Reading an interface change by change: a nanobody against a bacterial diguanylate cyclase

The target is a diguanylate cyclase from bacteria, possibly one domain of the full protein.

Target sequence: MHGRCFTEISDDIFKISKRNATALSILMVDLDKFKAINDTFGHKVGDDVLVQFATILEQALRKSDVSCRFGGGFVVLLPDTNMEGGLKVSENIREKAEQACMYLNSDLKVKYTVSIGVSQIDFTHELNIDKALQRIDEALYIAKNNGRNQVAVK

Starting design, a nanobody numbered sequentially along its chain: EVQLVESGGGLVQPGGSLRLSCAASGSTDGIFTMAWYRQAPGKGRELVAGITIFGRTFYADSVKGRFTISRDNAKNTLYLQMNSLRPEDTAVYYCAFGRFHSEEPGDASYWGQGTLVTVSS

Predicted structure:
């Protein structure tokens, strides 16, 4: 899913979750040092890493969850999910990425990690998803600044 | 492809103000971070200010409270309002767009040509 359709889908999910009084969590996932992977191994390998991670992400999510790619990372909407649930999903994604590797040949492999920012929508004070997007952006910055390969909340 | 063209540089007295503009053309799909960097003679490029597509701003300590970054999505333009300018702000200022959640210059995908700001009496 490309970023330009994210606005429509997130708007719908926000409205549905608010109307149903169900929790909604959101996370931003970014591959750590992805530019370095491209610079070291070339863009074809970088693309293959993104495909592998997208598969990991999809397998870690429910059918009701929505993910959208932004550059070298992803934004994920988790309907009916509070902060604690969002943290569990985020840590599962982080662990699976850390455990994954991509073999280029029998002697050469690529390892990568992800950093994740997590937040829960505050329907009492928020009219749309924009403030939550800012919070997961800030949380992701914290995760990266604290050493990457970790989950942070806001 | 994104092409970036800076404007608004010039000569200004200490304490003065300038507003830099960065016009972006081409597709900005996948751009996450938009930033201003600067390079003084004989020095490396350093972050000045940045803004993400979700509106989070960040600033170098040396410019906090004096500089303000903003964007106009309708005009596809990034701005840097520079107030209370000091001689140490003298540099070539570069606009940079990147696809990654990073503040490092090496992570930028597109660069402008630069616009010179000179602060002297």
């Amino acid at each position: 899913m490309h970023g330009r359709c994210f606005t429509e889908i997130s708007d719908d999910i926000f409205k549905i979750s608010k109307r149903n009084a169900t929790a909604l969590s959101i996370l931003m996932v970014d591959l750590d040092k992805f530019k370095a992977i491209n610079d070291t191994f070339g863009h074809k390998v970088g693309d293959d890493v993104l495909v592998q991670f997208a598969t990991i992400l999809e397998q870690a999510l429910r059918k009701s969850d929505v993910s959208c790619r932004f550059g070298g990372g992803f934004v994920v909407l988790l309907p009916d999910t509070n902060m604690e649930g969002g943290l569990k999903v985020s840590e599962n994604i982080r662990e699976k990425a850390e455990q994954a590797c991509m073999y280029l040949n029998s002697d050469l492999k690529v390892k990568y990690t992800v950093s994740i920012g997590v937040s829960q929508i505050d329907f009492t004070h928020e009219l749309n998803i924009d403030k939550a997007l800012q919070r997961i952006d800030e949380a992701l910055y914290i995760a990266k600044n604290n050493g990457r390969n970790q989950v942070a909340v806001k | 492809e994104v092409q970036l063209v800076e404007s608004g540089g010039g000569l200004v007295q200490p304490g003065g103000s300038l507003r830099l503009s960065c016009a972006a053309s081409g597709s900005t799909d996948g751009i996450f971070t938009m930033a201003w960097y600067r390079q003084a003679p004989g020095k490396g490029r350093e972050l000045v200010a940045g803004i993400t597509i979700f509106g989070r701003t960040f600033y170098a300590d040396s410019v906090k409270g004096r500089f303000t970054i903003s964007r106009d999505n309708a005009k596809n333009t990034l701005y840097l309002q520079m107030n209370s300018l000091r001689p140490e702000d003298t540099a070539v200022y570069y606009c940079a767009f990147g696809r990654f959640h990073s503040e490092e210059p090496g992570d930028a995908s597109y660069w402008g040509q630069g616009t010179l700001v000179t602060v002297s009496s």

Every structure and every outcome described here comes from a model's prediction; nothing was measured in a laboratory.

1. What is the expected binding outcome of Phe58Asn, His101Asn, Glu103Val and Gly106Asp relative to the template, which is for now the starting design? Likely improved, so this variant becomes the new template. Position 58 is in CDR2 and the other three are in CDR3. Phe58 has no steady partner, whereas Asn58 hydrogen-bonds to the target's Tyr141 and rests against it. Asn101 keeps His101's hydrogen bonds to Asp137 and its backbone, and its own backbone now bonds to Asp30 and Lys144. Val103 stays against Tyr141, where an uncharged side chain probably suits the aromatic ring better than Glu103 did. Asp106 gives up a backbone hydrogen bond to Lys35. The four changes arrive together, so none can claim the gain alone.

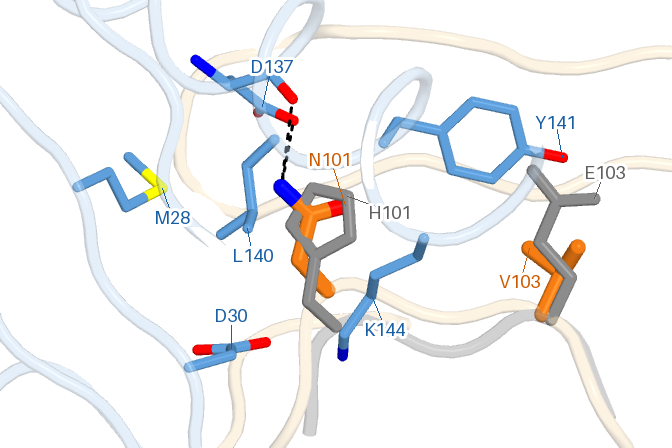
Close-up of His101Asn and Glu103Val, with the old side chains in gray, the new ones in orange and the target's residues, including Asp30, Asp137, Tyr141 and Lys144, in blue. Here and below, any dashes link polar atoms that lie close in one sampled model; only those that persist from model to model count as bonds in the text.

2. How does Gly98Ser, Phe100Ser, Glu104Asp and Ser109Asp rate for affinity: positive, negative or null? Positive, most likely, and the template is updated again. All four positions are in CDR3. Phe100 lies against the target's Phe34 and Gly72, while Ser100 only grazes Asp30, so some contact is given up. In return, Asp104 forms a salt bridge with Arg148, a loop residue that Glu104 merely brushed. Ser98 finds no steady partner, and Asp109 comes just within reach of Lys35. The new pairing of opposite charges at Arg148 may account for part of the gain, though the changes are not separated.

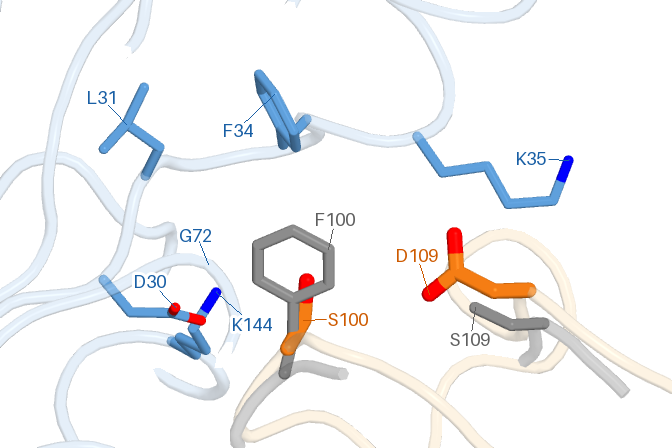
Close-up of Phe100Ser and Ser109Asp, with the target's Asp30, Phe34, Lys35 and Gly72 among the residues drawn.

3. Would Phe54Ser, Arg56Val and Asn58Tyr, all in CDR2, be a gain or a loss for binding to the target? Neither one, by the model's estimate, and the template stays as it is. Phe54 sits among the target's Met28, Phe70 and Leu133. Ser54 keeps only Leu133 from that greasy group, but it hydrogen-bonds to Asp137, and its backbone bonds to Gln134. Val56 still touches Asp137 and Glu138 but loses Arg56's salt bridge with Asp137. Tyr58 keeps its contact with Tyr141 without the hydrogen bond. The new polar contacts possibly offset what is lost.

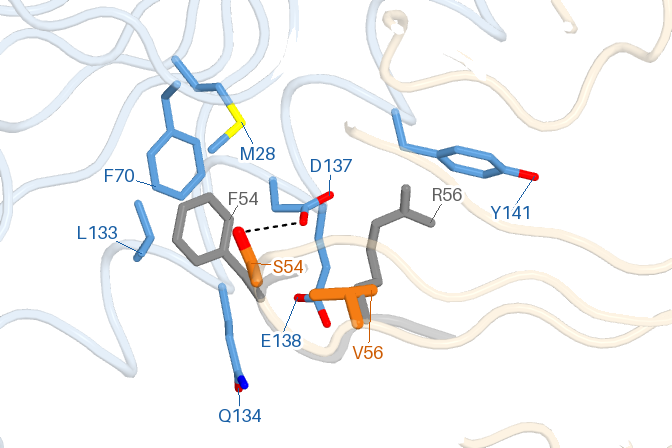
Close-up of Phe54Ser and Arg56Val, with the target's Met28, Phe70, Leu133, Gln134, Asp137 and Glu138 among the residues drawn.

4. For binding to the target, is the Phe54Met, Arg56Tyr, Asn101Met variant an upgrade or a downgrade? A downgrade, and a large one in the prediction, so the template is kept. The whole binder shifts on the target. Met54 now meets Phe6 and Phe70, and Tyr56 turns to Asp130 and Leu133, leaving Asp137 without its salt bridge. In CDR3, Met101 settles among Met28, Asp30, Phe70, Gly73 and Phe74 and loses Asn101's hydrogen bonds to Asp137. Thr52 lets go of Asp137 as well. Asp107 gains a salt bridge with Lys144, but that does not rescue the variant. A likely reason is that neither Met nor Tyr can replace the positive charge facing Asp137.

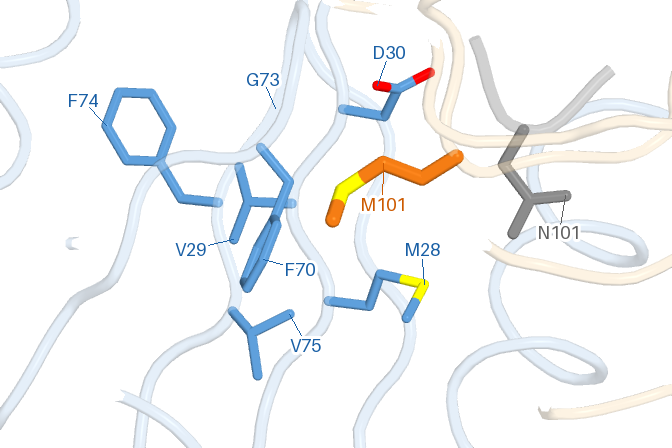
Close-up of Asn101Met, with the target's Met28, Asp30, Phe70, Gly73 and Phe74 among the residues drawn.

5. Is the combination Asn58Glu, Ser100Lys, Ser102Glu and Asp104Glu best categorised as affinity-enhancing, affinity-reducing or affinity-neutral? Affinity-reducing, and strongly so as predicted; the template does not change. Glu58 still touches Tyr141 but loses the hydrogen bond. Lys100 only skims Gly71. Glu102 gains a salt bridge with Lys144, yet it also brings a negative charge close to the target's Asp30, a probable source of repulsion. Glu104, one carbon longer than Asp104, no longer reaches a steady partner, and the salt bridge with Arg148 is gone. Asn101 also loses its bonds to Asp30 and to the side chain of Asp137, so the damage spreads beyond the changed positions.

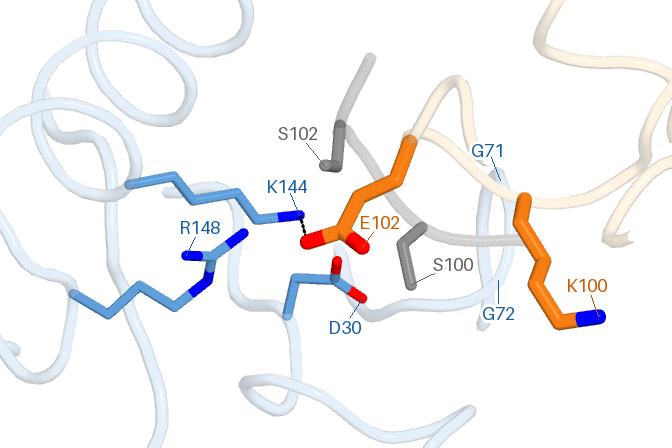
Close-up of Ser102Glu and Ser100Lys, with the target's Asp30, Gly71, Gly72, Lys144 and Arg148 drawn.

6. Which direction does the affinity for the target move with Arg56Phe, Ser100Ile, Asp106Leu and Asp107Lys? Downward, and far, according to the model, so the template stands. The predicted complex is too uncertain for any new contact to be read from it. What can be described is what the template had: Arg56 of CDR2 paired with Asp137, and Asp107 of CDR3 paired with Arg148. Phe56 has no charge to offer Asp137, and Lys107 would set a positive charge near a positive Arg148, which plausibly hurts. Ser100 and Asp106 made only light contact, with Asp30 and Lys35.

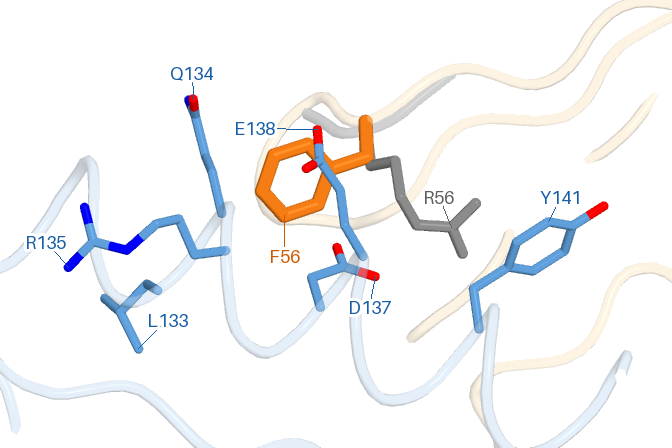
Close-up of Arg56Phe, with the variant laid onto the earlier design's pose and the target's Gln134, Asp137, Glu138 and Tyr141 among the residues drawn.

7. What is the expected binding outcome of Gly30Asp, Arg56Met, Asn58Phe and Ser100Asn relative to the template? Likely impaired, by a plain margin, and the template is retained. Asp30 of the binder, in CDR1, keeps a faint contact with Gly71 but not with Gly72. Met56 still lies against Asp137 and Glu138 without the salt bridge, and Phe58 still meets Tyr141 without the hydrogen bond. Asn100 does better on paper than Ser100, hydrogen-bonding to the target's Asp30. That gain evidently does not make up for the rest, perhaps because two polar links in CDR2 are lost at once.

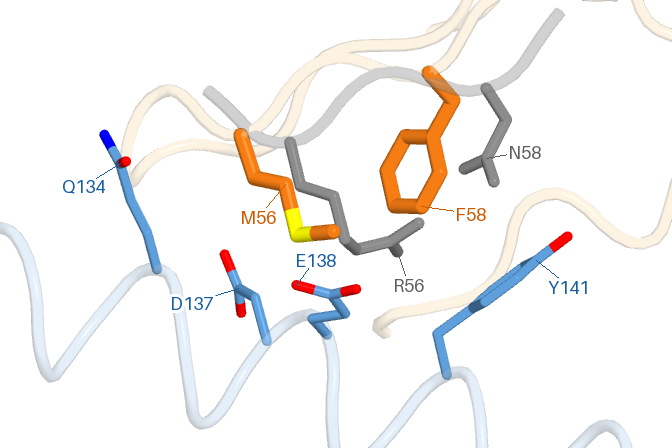
Close-up of Arg56Met and Asn58Phe, with the target's Gln134, Asp137, Glu138 and Tyr141 drawn.

8. How does Phe32Leu, Asn101Leu, Asp106Tyr and Asp107Ser rate for affinity: positive, negative or null? Negative, most likely, and heavily so; the template remains. In CDR1, Phe32 touches Met28 and Phe70, while Leu32 keeps only Phe70. In CDR3, Leu101 trades Asn101's hydrogen bonds to Asp30 and Asp137 for contact with Met28 and Leu140. Tyr106 makes only glancing contact with Lys35 and Arg148, and Ser107 loses the salt bridge with Arg148. A nonpolar Leu cannot hydrogen-bond to Asp137 through its side chain, which is a reasonable partial explanation.

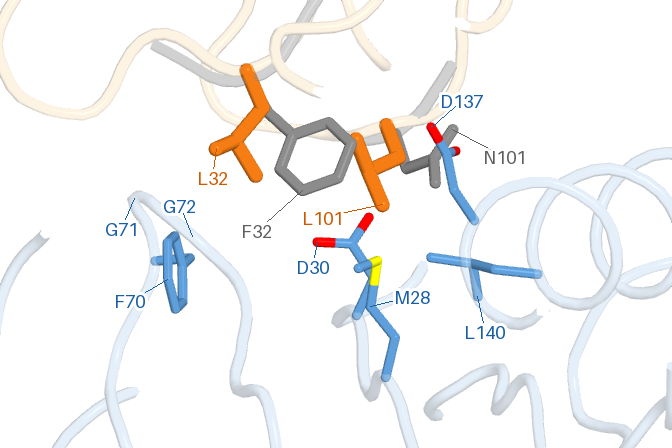
Close-up of Asn101Leu and Phe32Leu, with the target's Met28, Asp30, Phe70, Asp137 and Leu140 among the residues drawn.

9. Would Asn58Trp, Arg99Ala, Asn101Met and Asp107Ser be a gain or a loss for binding to the target? A loss, and a large one as modelled, so the template carries on. Trp58 finds no steady partner where Asn58 had Tyr141. Ala99 keeps the backbone-to-backbone hydrogen bond with Gly72, so that link does not depend on the Arg side chain. Met101 nestles among Met28, Asp30, Phe70, Gly73 and Leu140 but drops every hydrogen bond of Asn101, and Ser107 again lacks the salt bridge with Arg148. More nonpolar contact seems a poor trade for lost polar and charged links.

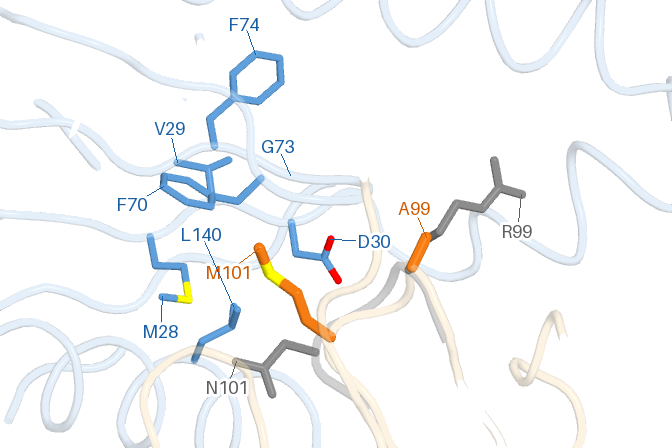
Close-up of Asn101Met and Arg99Ala, with the target's Met28, Asp30, Phe70, Gly73 and Leu140 among the residues drawn.

10. For binding to the target, is the Gly30Ser, Thr52Asp, Asn58Tyr, Asn101Gln variant an upgrade or a downgrade? A downgrade, predicted to be severe, and the template is untouched. The model does not settle on a trustworthy placement, so the new side chains cannot be assigned partners. In the template, Thr52 of CDR2 hydrogen-bonds to the target's Asp137, and Asn101 bonds to the same residue. Asp52 would bring a negative charge to a negative Asp137, and that repulsion is a likely contributor. How much the other three changes matter cannot be told.

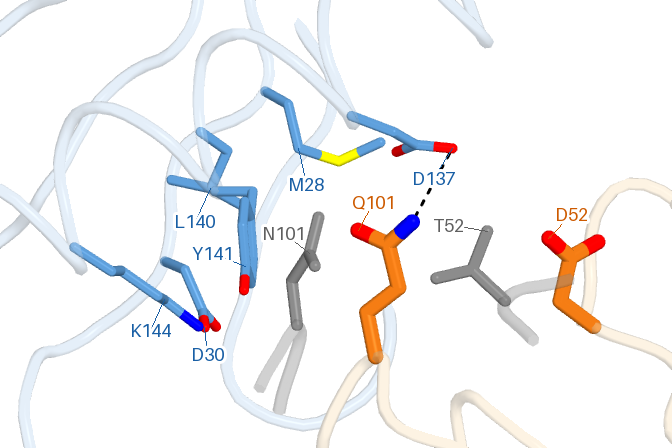
Close-up of Asn101Gln and Thr52Asp, with the target's Met28, Asp30, Asp137, Leu140, Tyr141 and Lys144 drawn.

11. Is the set Ser100Tyr, Asn101His, Val103Glu and Asp104Glu, all in CDR3, best categorised as affinity-enhancing, affinity-reducing or affinity-neutral? Affinity-reducing, plainly though not drastically, in the prediction; the template holds. Tyr100 gains contact with Phe34 and Lys35. His101 keeps the hydrogen bonds to Asp137 and adds contact with Tyr141, but the backbone bond to Asp30 disappears. Glu103 only brushes Tyr141, where Val103 sat firmly. Glu104 loses the salt bridge with Arg148, and Asp107 loses its own. With Arg148 left unpaired, the missing charge attraction probably costs more than the new contacts return.

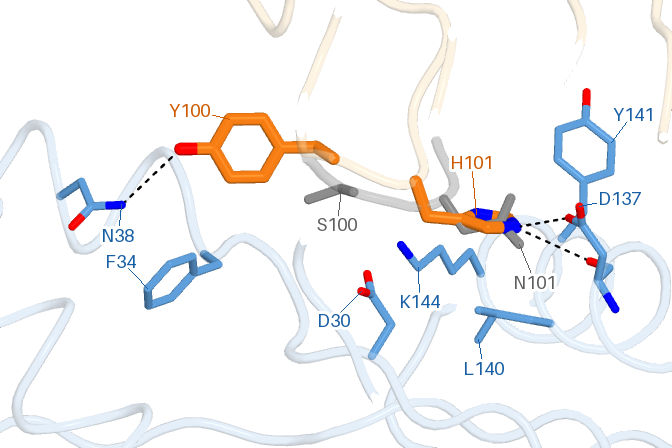
Close-up of Asn101His and Ser100Tyr, with the target's Asp30, Phe34, Asp137, Tyr141 and Lys144 among the residues drawn.

12. Which direction does the affinity for the target move with Phe54Leu, Arg56Thr, Arg99Leu and Ser100Val? Downward, by a wide margin in the model's view, so the template is not replaced. No dependable placement emerges, which leaves only the template's contacts to reason from. There, Phe54 fills a nonpolar spot beside Met28, Phe70 and Leu133, and Arg56 pairs with Asp137. Thr56 carries no charge for that pairing, a plausible part of the loss. Arg99 contributes a backbone link to Gly72, and Ser100 touches Asp30 only lightly.

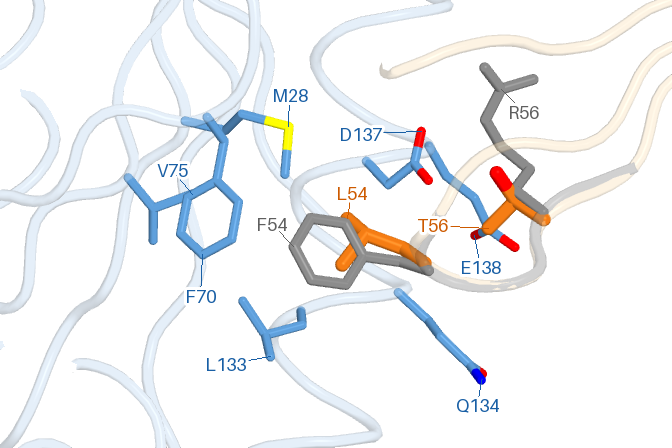
Close-up of Phe54Leu and Arg56Thr, with the variant laid onto the earlier design's pose and the target's Met28, Phe70, Leu133, Asp137 and Glu138 among the residues drawn.

13. What is the expected binding outcome of Arg99Asn, Val103Leu and Ala108Ile, three CDR3 changes, relative to the template? Likely improved, and this variant takes over as the template. Asn99 keeps the backbone-to-backbone hydrogen bond with Gly72. Leu103 stays against Tyr141, as Val103 did, and Ile108 touches Lys35 as lightly as Ala108. Away from the changes, Arg56 adds a salt bridge with Glu138 to the one it has with Asp137. The larger nonpolar Leu103 may suit Tyr141 slightly better, but the contacts barely change and do not fully explain the gain.

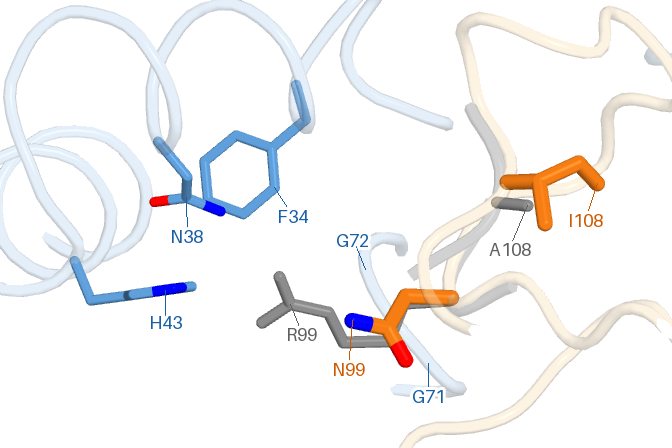
Close-up of Arg99Asn and Ala108Ile, with the target's Phe34, Gly71 and Gly72 among the residues drawn.

14. How does Ile53Asn, Asn99Asp, Ser102Arg and Asp109Gly rate for affinity: positive, negative or null? Negative, most likely, and by a large amount; the template stays in place. The predicted placement is too doubtful to describe new contacts. In the template, Ile53 of CDR2 lies against the target's Phe70, and polar Asn53 is probably a poor match for that aromatic surface. Ser102 sits near Lys144 and Arg148, both positively charged, and Arg102 would add a third positive charge. Asn99's backbone link to Gly72 and Asp109's light touch on Lys35 are the other features at stake.

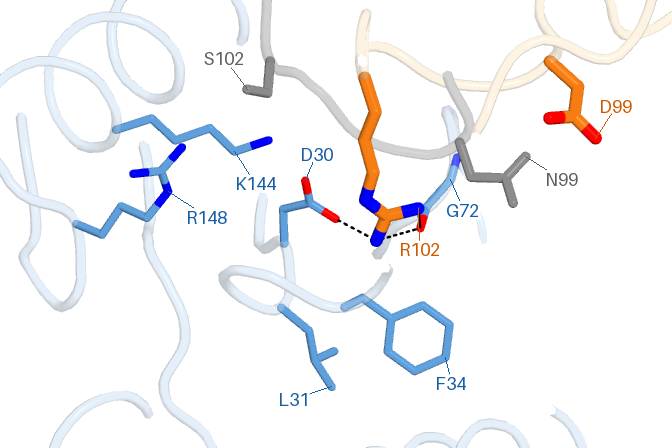
Close-up of Ser102Arg and Asn99Asp, with the target's Asp30, Gly72, Lys144 and Arg148 among the residues drawn.

15. Would Arg56Ile, Asn101Gln, Asp104Gln and Asp106Trp be a gain or a loss for binding to the target? A loss, computed to be large, and the template is carried forward unchanged. Again the model gives no placement worth reading in detail. The template's Arg56 pairs with Asp137 and Glu138, and its Asp104 pairs with Arg148. Ile56 and Gln104 are both uncharged, so those salt bridges cannot form, which likely weakens binding at both ends of the interface. Gln101 is only one carbon longer than Asn101, but its own effect is hidden among the others.

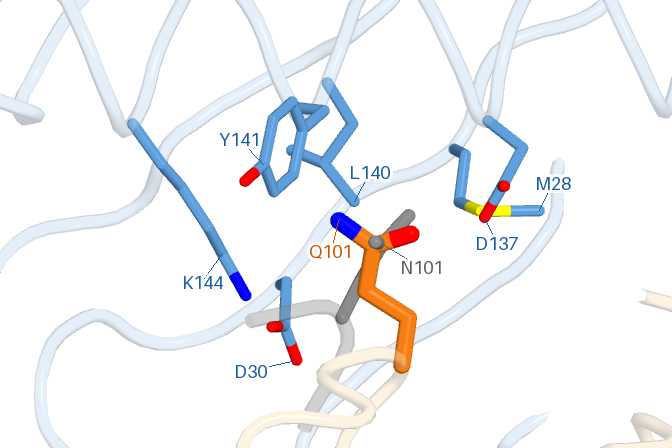
Close-up of Asn101Gln, with the target's Met28, Asp30, Asp137, Leu140, Tyr141 and Lys144 drawn.

16. For binding to the target, is the Arg56Asn, Ser102Ile, Asp106Gly variant an upgrade or a downgrade? A downgrade, and a steep one by prediction, so the template is kept. Asn56 makes the best of its position, with hydrogen bonds to Asp137 and to the backbone of Gln134, but it carries no charge and both salt bridges vanish. Ile102 lies against Lys144, and Gly106 grazes Lys35 much as Asp106 did. Asn101 loses its backbone bond to Asp30. Hydrogen bonds from a neutral side chain probably do not repay the lost charge pairing.

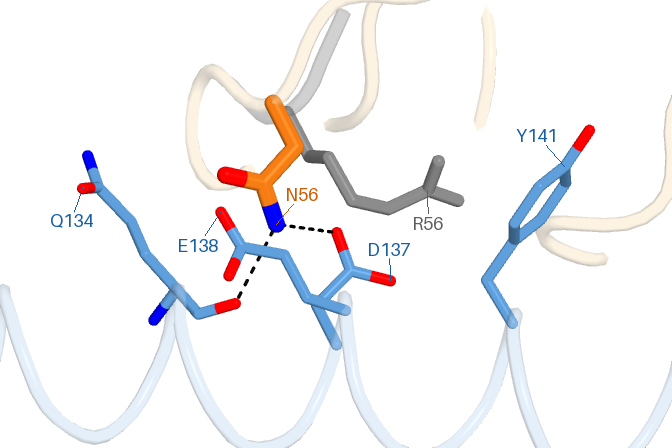
Close-up of Arg56Asn, with the target's Gln134, Asp137, Glu138 and Tyr141 drawn.

17. Is the trio Gly30Pro, Leu103Phe and Ile108Val best categorised as affinity-enhancing, affinity-reducing or affinity-neutral? Affinity-reducing, to a large degree as modelled, and the template does not move. The direct contacts hardly show why: Phe103 still meets Tyr141, Val108 still grazes Lys35, and Pro30 loses only a faint touch on Gly72. The losses appear elsewhere. Phe32 leaves Asp137, Arg56 loses its salt bridge with Glu138, and Asn58 leaves Tyr141. Phe103 is bulkier than Leu103 and may crowd its neighbours, but that remains a guess.

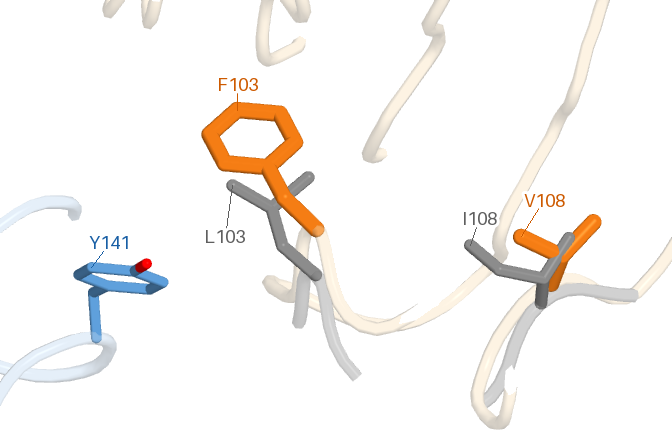
Close-up of Leu103Phe and Ile108Val, with the target's Tyr141 drawn.

18. Which direction does the affinity for the target move with Gly30Arg, Phe54Tyr and Asp107Tyr? Downward, and far, in the prediction; the template is left as it was. No reliable placement is available for the variant. In the template, Phe54 sits among Met28, Phe70 and Leu133, and Asp107 holds a salt bridge with Arg148. Tyr107 cannot supply that negative charge, which is one likely cost. Tyr54 would bring a polar hydroxyl to a nonpolar spot, and Arg30 a long charged chain to a place where Gly30 barely meets Gly71 and Gly72.

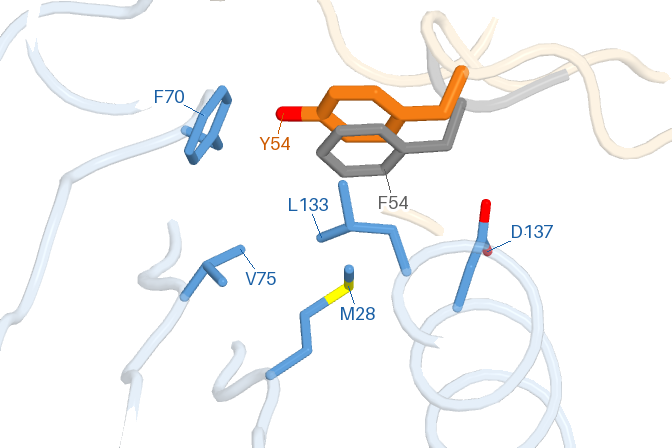
Close-up of Phe54Tyr, with the variant laid onto the earlier design's pose and the target's Met28, Phe70, Leu133 and Asp137 among the residues drawn.

The best design overall is the one from variant 13, predicted to bind far better than the starting design: EVQLVESGGGLVQPGGSLRLSCAASGSTDGIFTMAWYRQAPGKGRELVAGITIFGRTNYADSVKGRFTISRDNAKNTLYLQMNSLRPEDTAVYYCAFSNSNSLDPDDIDYWGQGTLVTVSS

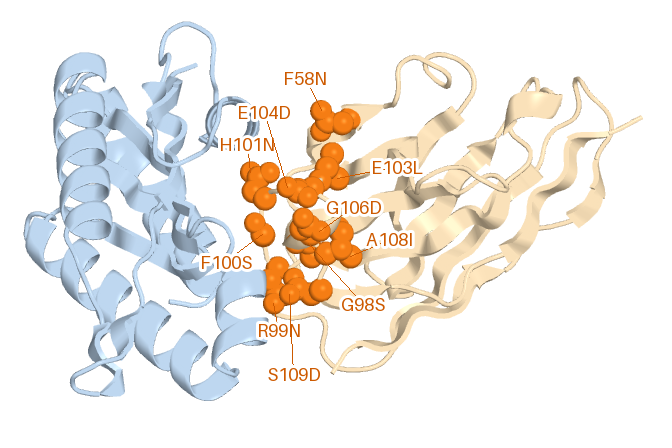
The whole final complex, with the target in pale blue, the binder in pale orange and the side chains that differ from the starting design shown as orange spheres.

What does this target want from a binder? The predictions favor a nonpolar core with charged and polar contacts around it. In CDR2, Phe54 and Ile53 serve the patch around Met28, Phe70 and Leu133, joined by Phe32 from CDR1. Met, Leu and Tyr at 54 all appear in much weaker variants, although Ser54 holds level in one combination.

Position 56 favors a positive charge facing Asp137 and Glu138. Six uncharged replacements there accompany losses; Val56 alone comes out even, in the same variant as Ser54. Near Asp137, Thr52 and Asn101 add hydrogen bonds, and an acid at 52 is best avoided. At 101, His, Gln, Met and Leu all fall in poorer variants than Asn.

Facing Tyr141, position 103 favors a mid-sized nonpolar side chain: Val and then Leu accompany gains, while Glu and Phe accompany losses. Asn58 is the favored neighbour. Arg148 calls for acids, and Asp at 104 and 107 provides them; Glu104 loses the salt bridge both times it is tried.

Small residues are favored at 30, 100 and 102, where every larger replacement tried accompanies a loss. Almost all these changes were made in groups, so each preference is a lead to test singly, not a settled rule.